# Designing a minibinder against the phosphatase PhoE

The target is the broad specificity phosphatase PhoE from Actinomycetes.

Target sequence: MKSLEVRRHSLTKQRTERERGSLLSTEGVRAARAVGEALPDCGYVLTGPDRRHVETAIAMGYAVDELVEWPSGYVEGVVDHHDQWRWDQPFVRYRALLHASPALRDVAETHLAHWRRALDQIREGEAALVISSGGSIEPVLVAAFASDELAGWGSALHQLDGPR

Starting binder sequence: MKKYFFFVRELDDGNYILFVYSPSSPYEDIHLKIVVGTLEDIIKEFEAQGLTEEQQKELLDSGRLELSR

Predicted complex (target, then binder):
């Protein structure tokens, strides 16, 4: 058995979204440490390109094996920053957007290739860790799990848009 | 209460892939766990996730499970 943990970077100091230079807050470091204490041993750690990605992995207790430049899940004119939190049926919407947008498909395929490579670096019985960003995880999940099987989940996923 | 979505499928090589997804919120970490292995490996993960026998059966029969915990 092989496993992959994909996690969003932890909380940052300034909440200056879209800046690659944002750093983890003290609260963000504590949260990442708590997550790391609960994770299995990881044989390979891959992060996105930003300081917050690397800092999150280190705060969890891991050295970083690979830092990767990858496109954002926020694609201009397709997925605006944080708009997915307001969507009525986010998995149905992502399925439709992936079908209609070559740019979003390229994002998903690029990230999925890195996720598969991370799994390829570990042995049976090991876990890999990927530190990613909000907006980048969900389209990869939808693309990986074949769009037709997620169509029925649209109704069940209304709860994702509940009070938050 | 936190939402979890489970998806399971058989792969072409006879192995299974399991996705365990907890969606993001302003106050909670997004996480996705992917497990690849035999059916026995996947059932061990169901147990580690605390799924009841009824939940495990639903997940295997339909390929999907949603729960709050």
């Amino acid at each position: 058995m092989k496993s992959l943990e994909v996690r969003r970077h932890s909380l940052t100091k300034q909440r200056t979204e879209r800046e690659r230079g944002s750093l983890l807050s003290t609260e963000g470091v504590r949260a990442a440490r708590a997550v790391g204490e609960a994770l299995p041993d990881c044989g390979y750690v891959l992060t996105g390109p930003d300081r917050r990605h690397v800092e999150t992995a280190i705060a969890m207790g891991y050295a970083v094996d690979e830092l990767v430049e990858w496109p954002s899940g926020y694609v201009e004119g397709v997925v605006d920053h944080h708009d997915q939190w307001r969507w009525d049926q986010p998995f149905v919407r992502y399925r439709a957007l992936l079908h209609a947008s070559p740019a979003l498909r390229d994002v998903a395929e690029t990230h999925l290739a890195h996720w598969r490579r991370a799994l390829d670096q570990i042995r049976e019985g090991e876990a890999a860790l990927v530190i990613s960003s909000g907006g980048s995880i969900e389209p990869v999940l939808v693309a990986a799990f074949a769009s037709d099987e997620l169509a029925g989940w649209g109704s069940a996923l209304h709860q994702l848009d509940g009070p938050r | 209460m936190k939402k979890y979505f489970f998806f399971v499928r058989e792969l072409d090589d006879g192995n299974y892939i399991l996705f365990v997804y907890s969606p993001s919120s302003p106050y909670e970490d997004i996480h996705l766990k992917i497990v690849v292995g035999t059916l026995e490996d996947i059932i061990k993960e169901f147990e580690a996730q605390g799924l009841t026998e009824e939940q495990q059966k639903e997940l295997l029969d339909s390929g999907r499970l949603e729960l709050s915990r």

All structures and binding outcomes here are computed, and none has been measured.

## The third strand and the neighbouring sheet face

Round 1 mutates the starting binder, our first template: Ser24 to Phe, Ile30 to His, Leu32 to Lys and Leu65 to Trp. Computed binding goes down sharply. In the template, loop residue Ile30 and third-strand Leu32 form backbone hydrogen bonds with target Arg8 and Val6, respectively, and Leu32 lies among target Val6, Trp115, Ile137 and Leu141. A lysine charge in that oily patch is a plausible culprit, but the mutant cannot be placed reliably enough to tell.

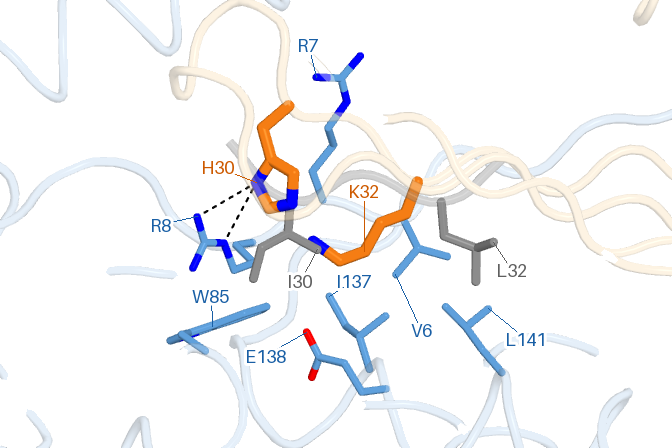
Binder Leu32 to Lys and Ile30 to His, with old side chains gray, new ones orange and target residues, including Val6, Arg8 and Ile137, blue. Each close-up shows one of several predicted models, with close polar atoms joined by dashes; some don't hold up in repeat predictions, and the text doesn't count them.

Round 2 changes Phe7 to Tyr and Asp41 to Tyr, and the pair is predicted to be strongly deleterious. On the binder's first strand, Phe7 rests against target Phe145, Leu150 and Trp153. Tyrosine keeps only Phe145, perhaps because its hydroxyl suits this nonpolar surface poorly. Position 41, in the binder's helix, touches target Met1 either way.

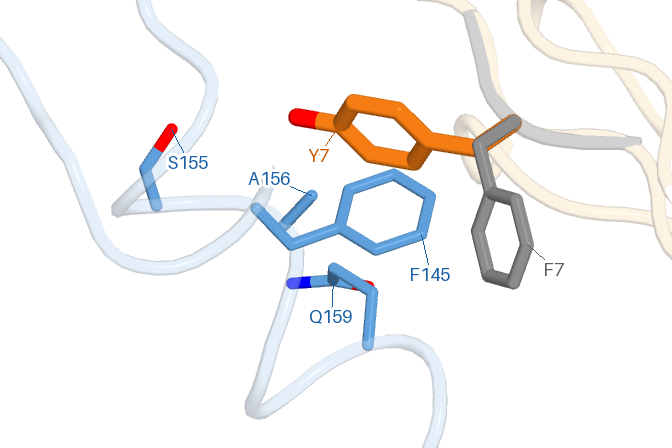
Binder Phe7 to Tyr with target Phe145, Ala156 and Gln159, the old binder superposed on the new pose.

With Ile30 to Met and Leu32 to Val, round 3 is predicted to bind better. Both backbone hydrogen bonds survive. Met30 keeps target Arg8 and Ile137 and also reaches Gly134 and Glu138, while the shorter Val32 gives up Ile137 but holds target Val6, Trp115 and Leu141. Flexible methionine may fill the space along the target helix more fully, though neither mutation is tested alone. Both enter the template.

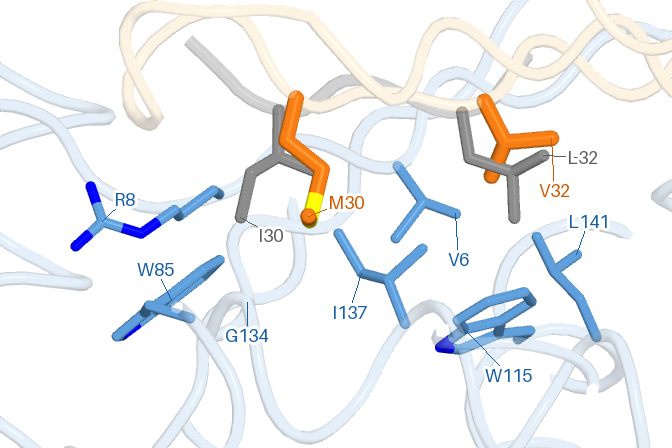
Binder Ile30 to Met and Leu32 to Val with target Val6, Arg8, Trp115, Gly134 and Ile137.

Round 4 brings Glu28 to Tyr and Val32 to Trp, which are predicted to weaken binding greatly. Trp32 loses the backbone bond to target Val6 and lies against target Ile137 and Glu138, with the binder in a different pose. The indole is probably too large for valine's slot. Binder loop position 28 still touches target Leu11.

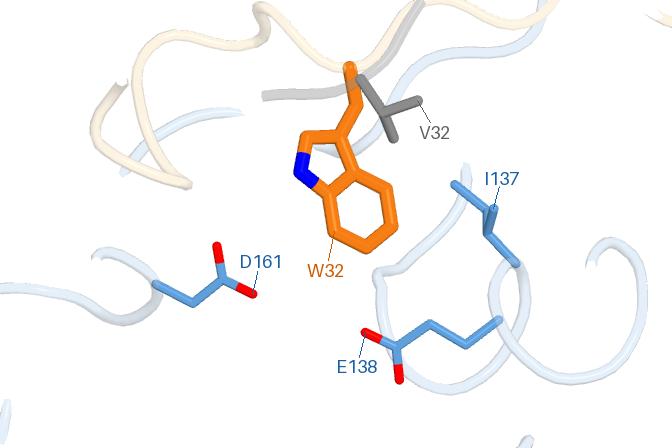
Binder Val32 to Trp with target Ile137, Glu138 and Asp161, the old binder superposed on the new pose.

## Where the loop joins the third strand

Round 5 combines Phe5 to Ala, Glu10 to Gln, Glu28 to Val and His31 to Arg, and computed binding goes down. Without its ring, binder position 5 leaves target Phe91 and Trp153. Arg31 gains a salt bridge to target Glu5 but puts positive charge beside target Arg7, which may offset the gain. The binder shifts, with Val28 meeting target Ser10, Ala31 and Val35. Binder position 10 has no lasting contact in either form.

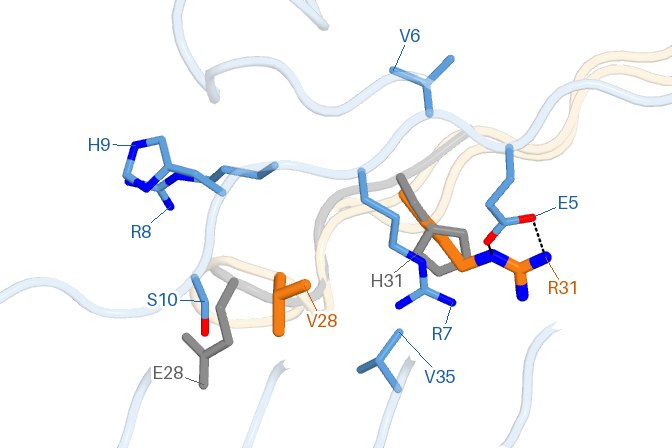
Binder Glu28 to Val and His31 to Arg with target Glu5, Arg7, Ser10 and Val35.

In round 6, Met30 to His and Ile34 to Tyr are predicted to be deleterious. His30 hydrogen-bonds to target Glu138 but loses methionine's contacts with Gly134 and Ile137. Further along the binder strand, Tyr34 keeps its backbone bond to target Leu4 while trading target Trp115 for Leu119. The new polar bond apparently does not repay the lost nonpolar fit.

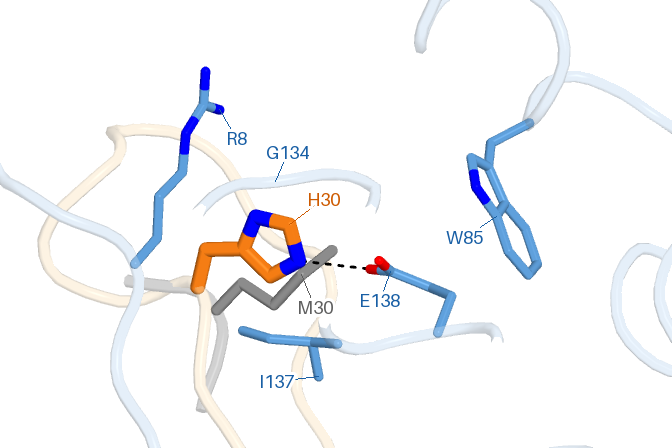
Binder Met30 to His with target Arg8, Gly134, Ile137 and Glu138.

Round 7 tries Lys2 to Arg, Phe5 to Tyr, Met30 to Ile and Glu66 to Lys; the design is predicted to bind worse. Ile30 falls short of target Gly134 and Glu138, and in this shifted pose lacks the backbone bond to target Arg8. Binder Tyr5 loses target Trp153, and Val32 loses target Trp115. Binder positions 2 and 66 make no steady contact, so suspicion falls on 5 and 30.

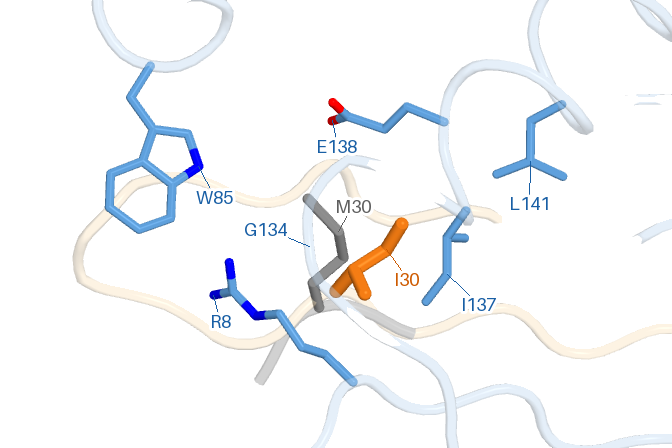
Binder Met30 to Ile with target Arg8, Gly134, Ile137 and Glu138.

Phe5 to Met, Tyr27 to Lys, His31 to Lys and Val32 to Asp make up round 8, and are predicted to weaken binding. The binder docks differently: Asp32 leaves target Val6, Trp115 and Leu141, and loop position 27 moves from target Arg8 and Trp85 to Gly162. Burying a carboxylate is costly, which could explain the rearrangement, though the other mutations also shed contacts.

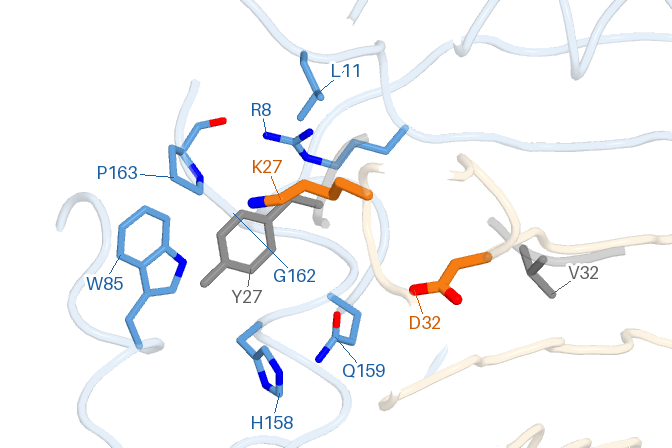
Binder Tyr27 to Lys and Val32 to Asp with target Arg8, Trp85, Gln159 and Gly162.

## The aromatic residues of the first two strands

Round 9 takes Phe7 to Ile and Gly37 to Asn, and computed binding drops steeply. Ile7 loses target Phe145 and Leu150, and the pose shifts, while Asn37 settles against target Met1. Taken with the earlier tyrosine, this suggests that binder position 7 needs both the reach of a ring and a nonpolar tip, although neither substitution comes alone.

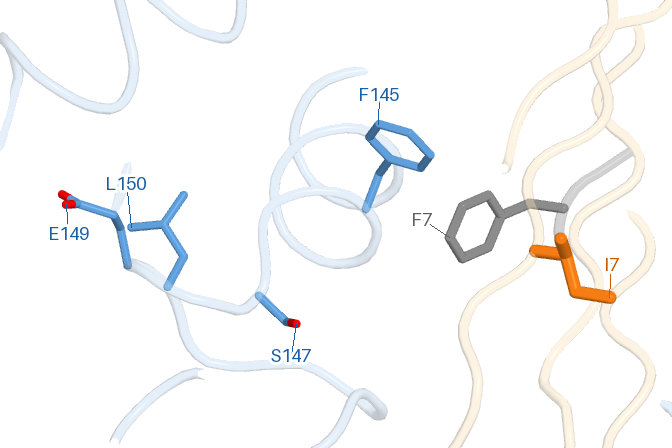
Binder Phe7 to Ile with target Phe145, Glu149 and Leu150.

Round 10, Tyr21 to Asn with Met30 to Gln, is predicted to bind far worse. From the binder's second strand, Tyr21 contacts target Phe91, Ile137 and Leu141 and hydrogen-bonds to Glu138. Asparagine loses all of this and only grazes target Leu160. Gln30 makes its own hydrogen bond to target Glu138 but leaves Gly134 and Ile137. Both amides probably cover the helix's nonpolar face poorly.

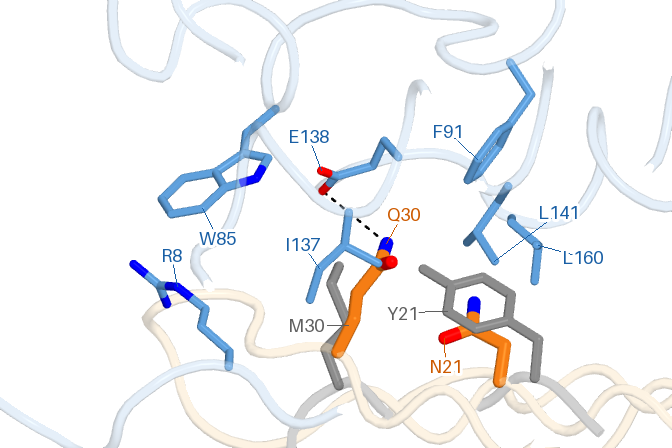
Binder Met30 to Gln and Tyr21 to Asn with target Phe91, Ile137, Glu138 and Leu141.

In round 11, Tyr21 to Leu and Val32 to Ile are predicted to be highly deleterious. Leu21 touches target Leu141 and Leu160 but loses Phe91 and the bond to Glu138. Ile32 keeps its backbone bond to target Val6 and its contacts with Trp115 and Leu141. The missing tyrosine therefore seems the likelier cause, suggesting that hydrophobicity alone is insufficient at 21.

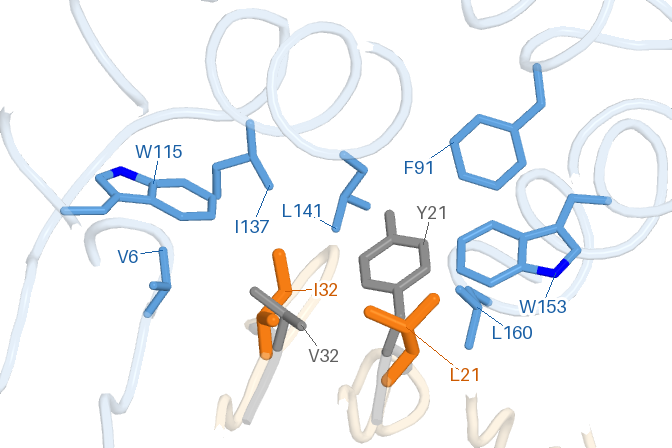
Binder Val32 to Ile and Tyr21 to Leu with target Val6, Phe91, Trp115, Leu141 and Leu160.

## The loop beside target Arg8 and Leu11

Round 12 introduces Phe5 to Ala, Arg9 to Ser, Glu28 to Thr and Glu66 to Phe. Computed binding goes down. Thr28 moves from target Leu11 to Ser10 and Arg7, and the unchanged binder Met30 loses target Ile137 and its backbone bond to Arg8. Ser9 lets go of target Phe145, and Ala5 trades target Phe91 and Trp153 for Leu160. Phe66 finds target Ala156, Gln159 and Leu160, seemingly too little to compensate.

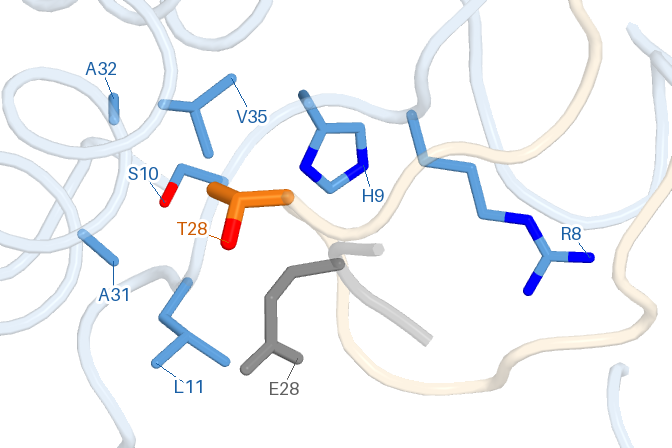
Binder Glu28 to Thr with target Arg8, Ser10 and Leu11.

Round 13 changes Glu28 to Gln, Asp29 to Trp, Met30 to Pro and His31 to Lys, giving a design predicted to bind worse. Proline has no backbone amide hydrogen to donate, and position 30 loses its bond to target Arg8 along with target Gly134 and Glu138. Lys31 brings a like charge close to target Arg7. These costs appear to outweigh the new contacts of Trp29 with target Arg8 and Leu11.

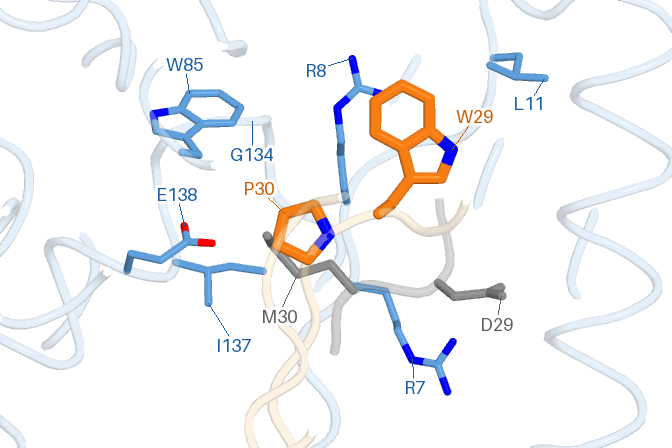
Binder Met30 to Pro and Asp29 to Trp with target Arg7, Arg8, Leu11 and Ile137.

Glu28 to Gly and Asp41 to Asn, in round 14, are predicted to weaken binding severely. Gly28 loses target Leu11, while Asn41 still meets target Met1. The contacts do not explain so large a fall. Glycine may loosen the loop, or removing negative charge may matter.

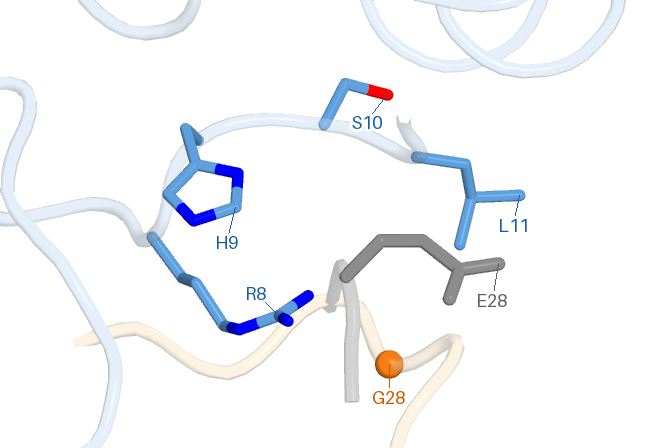
Binder Glu28 to Gly with target Arg8, His9, Ser10 and Leu11.

## The rim of the interface

Round 15 combines Arg9 to Ser, Asn15 to Arg, Glu66 to Phe and Ser68 to Gln, and computed binding goes up. The pose shifts, and first-strand position 9 exchanges target Phe145 for Trp153. The other mutated residues have no persistent target contact. A small serine may let the sheet settle differently, but the contacts give no clear cause, and Ser9 and Phe66 also appear in the unsuccessful round 12. All four mutations join the template.

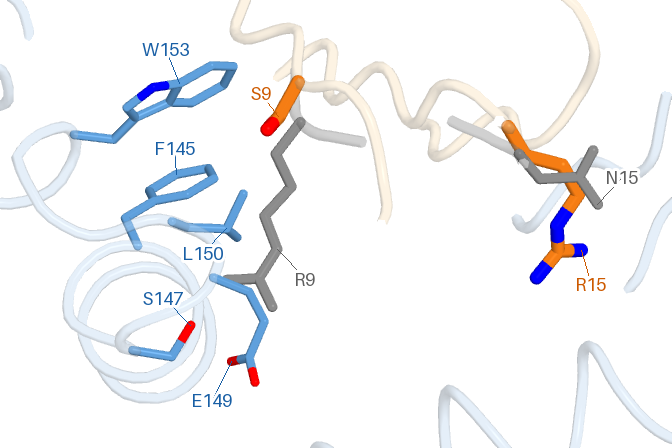
Binder Arg9 to Ser and Asn15 to Arg with target Phe145, Leu150 and Trp153.

Round 16 makes Lys3 to Met, Ser25 to Tyr, Tyr27 to Asp and Gly37 to Leu; the result is predicted to bind much worse. Binder position 3 loses its hydrogen bond to the backbone of target Pro163, and position 25 trades target Arg164 for Trp85. Leu37 now contacts target Met1 in place of binder Asp41, and binder Val36 loses its backbone bond to target Lys2. Bulk at 37 may pry open this end of the strand pairing.

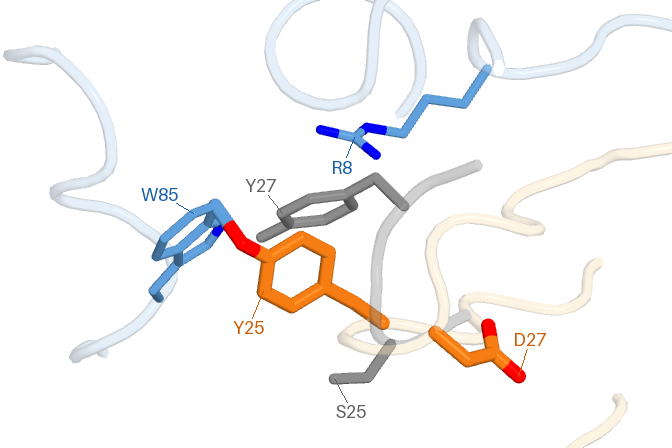
Binder Tyr27 to Asp and Ser25 to Tyr with target Arg8 and Trp85, the old binder superposed on the new pose.

## The whole interface

The best design comes from round 15 and is predicted to bind far better than the start. It carries Arg9 to Ser, Asn15 to Arg, Ile30 to Met, Leu32 to Val, Glu66 to Phe and Ser68 to Gln.

Final binder sequence: MKKYFFFVSELDDGRYILFVYSPSSPYEDMHVKIVVGTLEDIIKEFEAQGLTEEQQKELLDSGRLFLQR

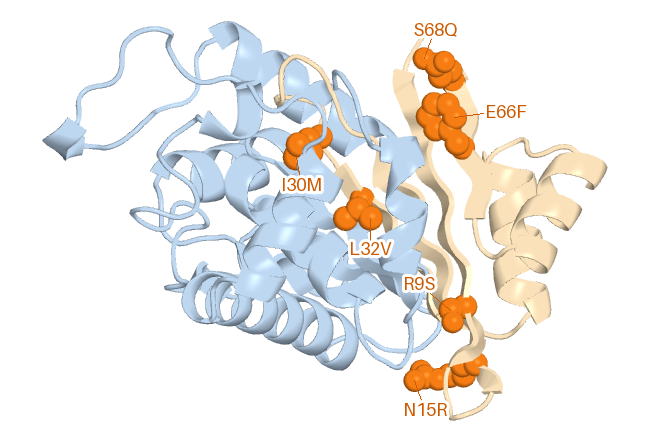
The final complex, with the target pale blue, the binder pale orange and side chains that differ from the start as orange spheres.

Because mutations always come in groups, preferences at single positions are inferences. The predictions favor a binder that pairs with the target's N-terminal strand, with the backbone at positions 30, 32, 34 and 36 bonded to target Arg8, Val6, Leu4 and Lys2. Along that stretch they favor a long, flexible, nonpolar Met30 against the target helix, and aliphatic Val32 and Ile34 against target Trp115.

Across the binder's sheet, they favor keeping the aromatics: Phe5, Phe7 against target Phe145 and Trp153, and Tyr21, which both covers target Phe91 and Leu141 and hydrogen-bonds to Glu138. Binder Phe19 also contacts target Leu141 and Phe145 but is never varied. The predictions argue against charge or a large ring at binder position 32, proline or polar residues at 30, positive charge at 31, larger residues in place of Gly37, and replacing Glu28. New contacts at the rim are not expected to make up for broken strand pairing.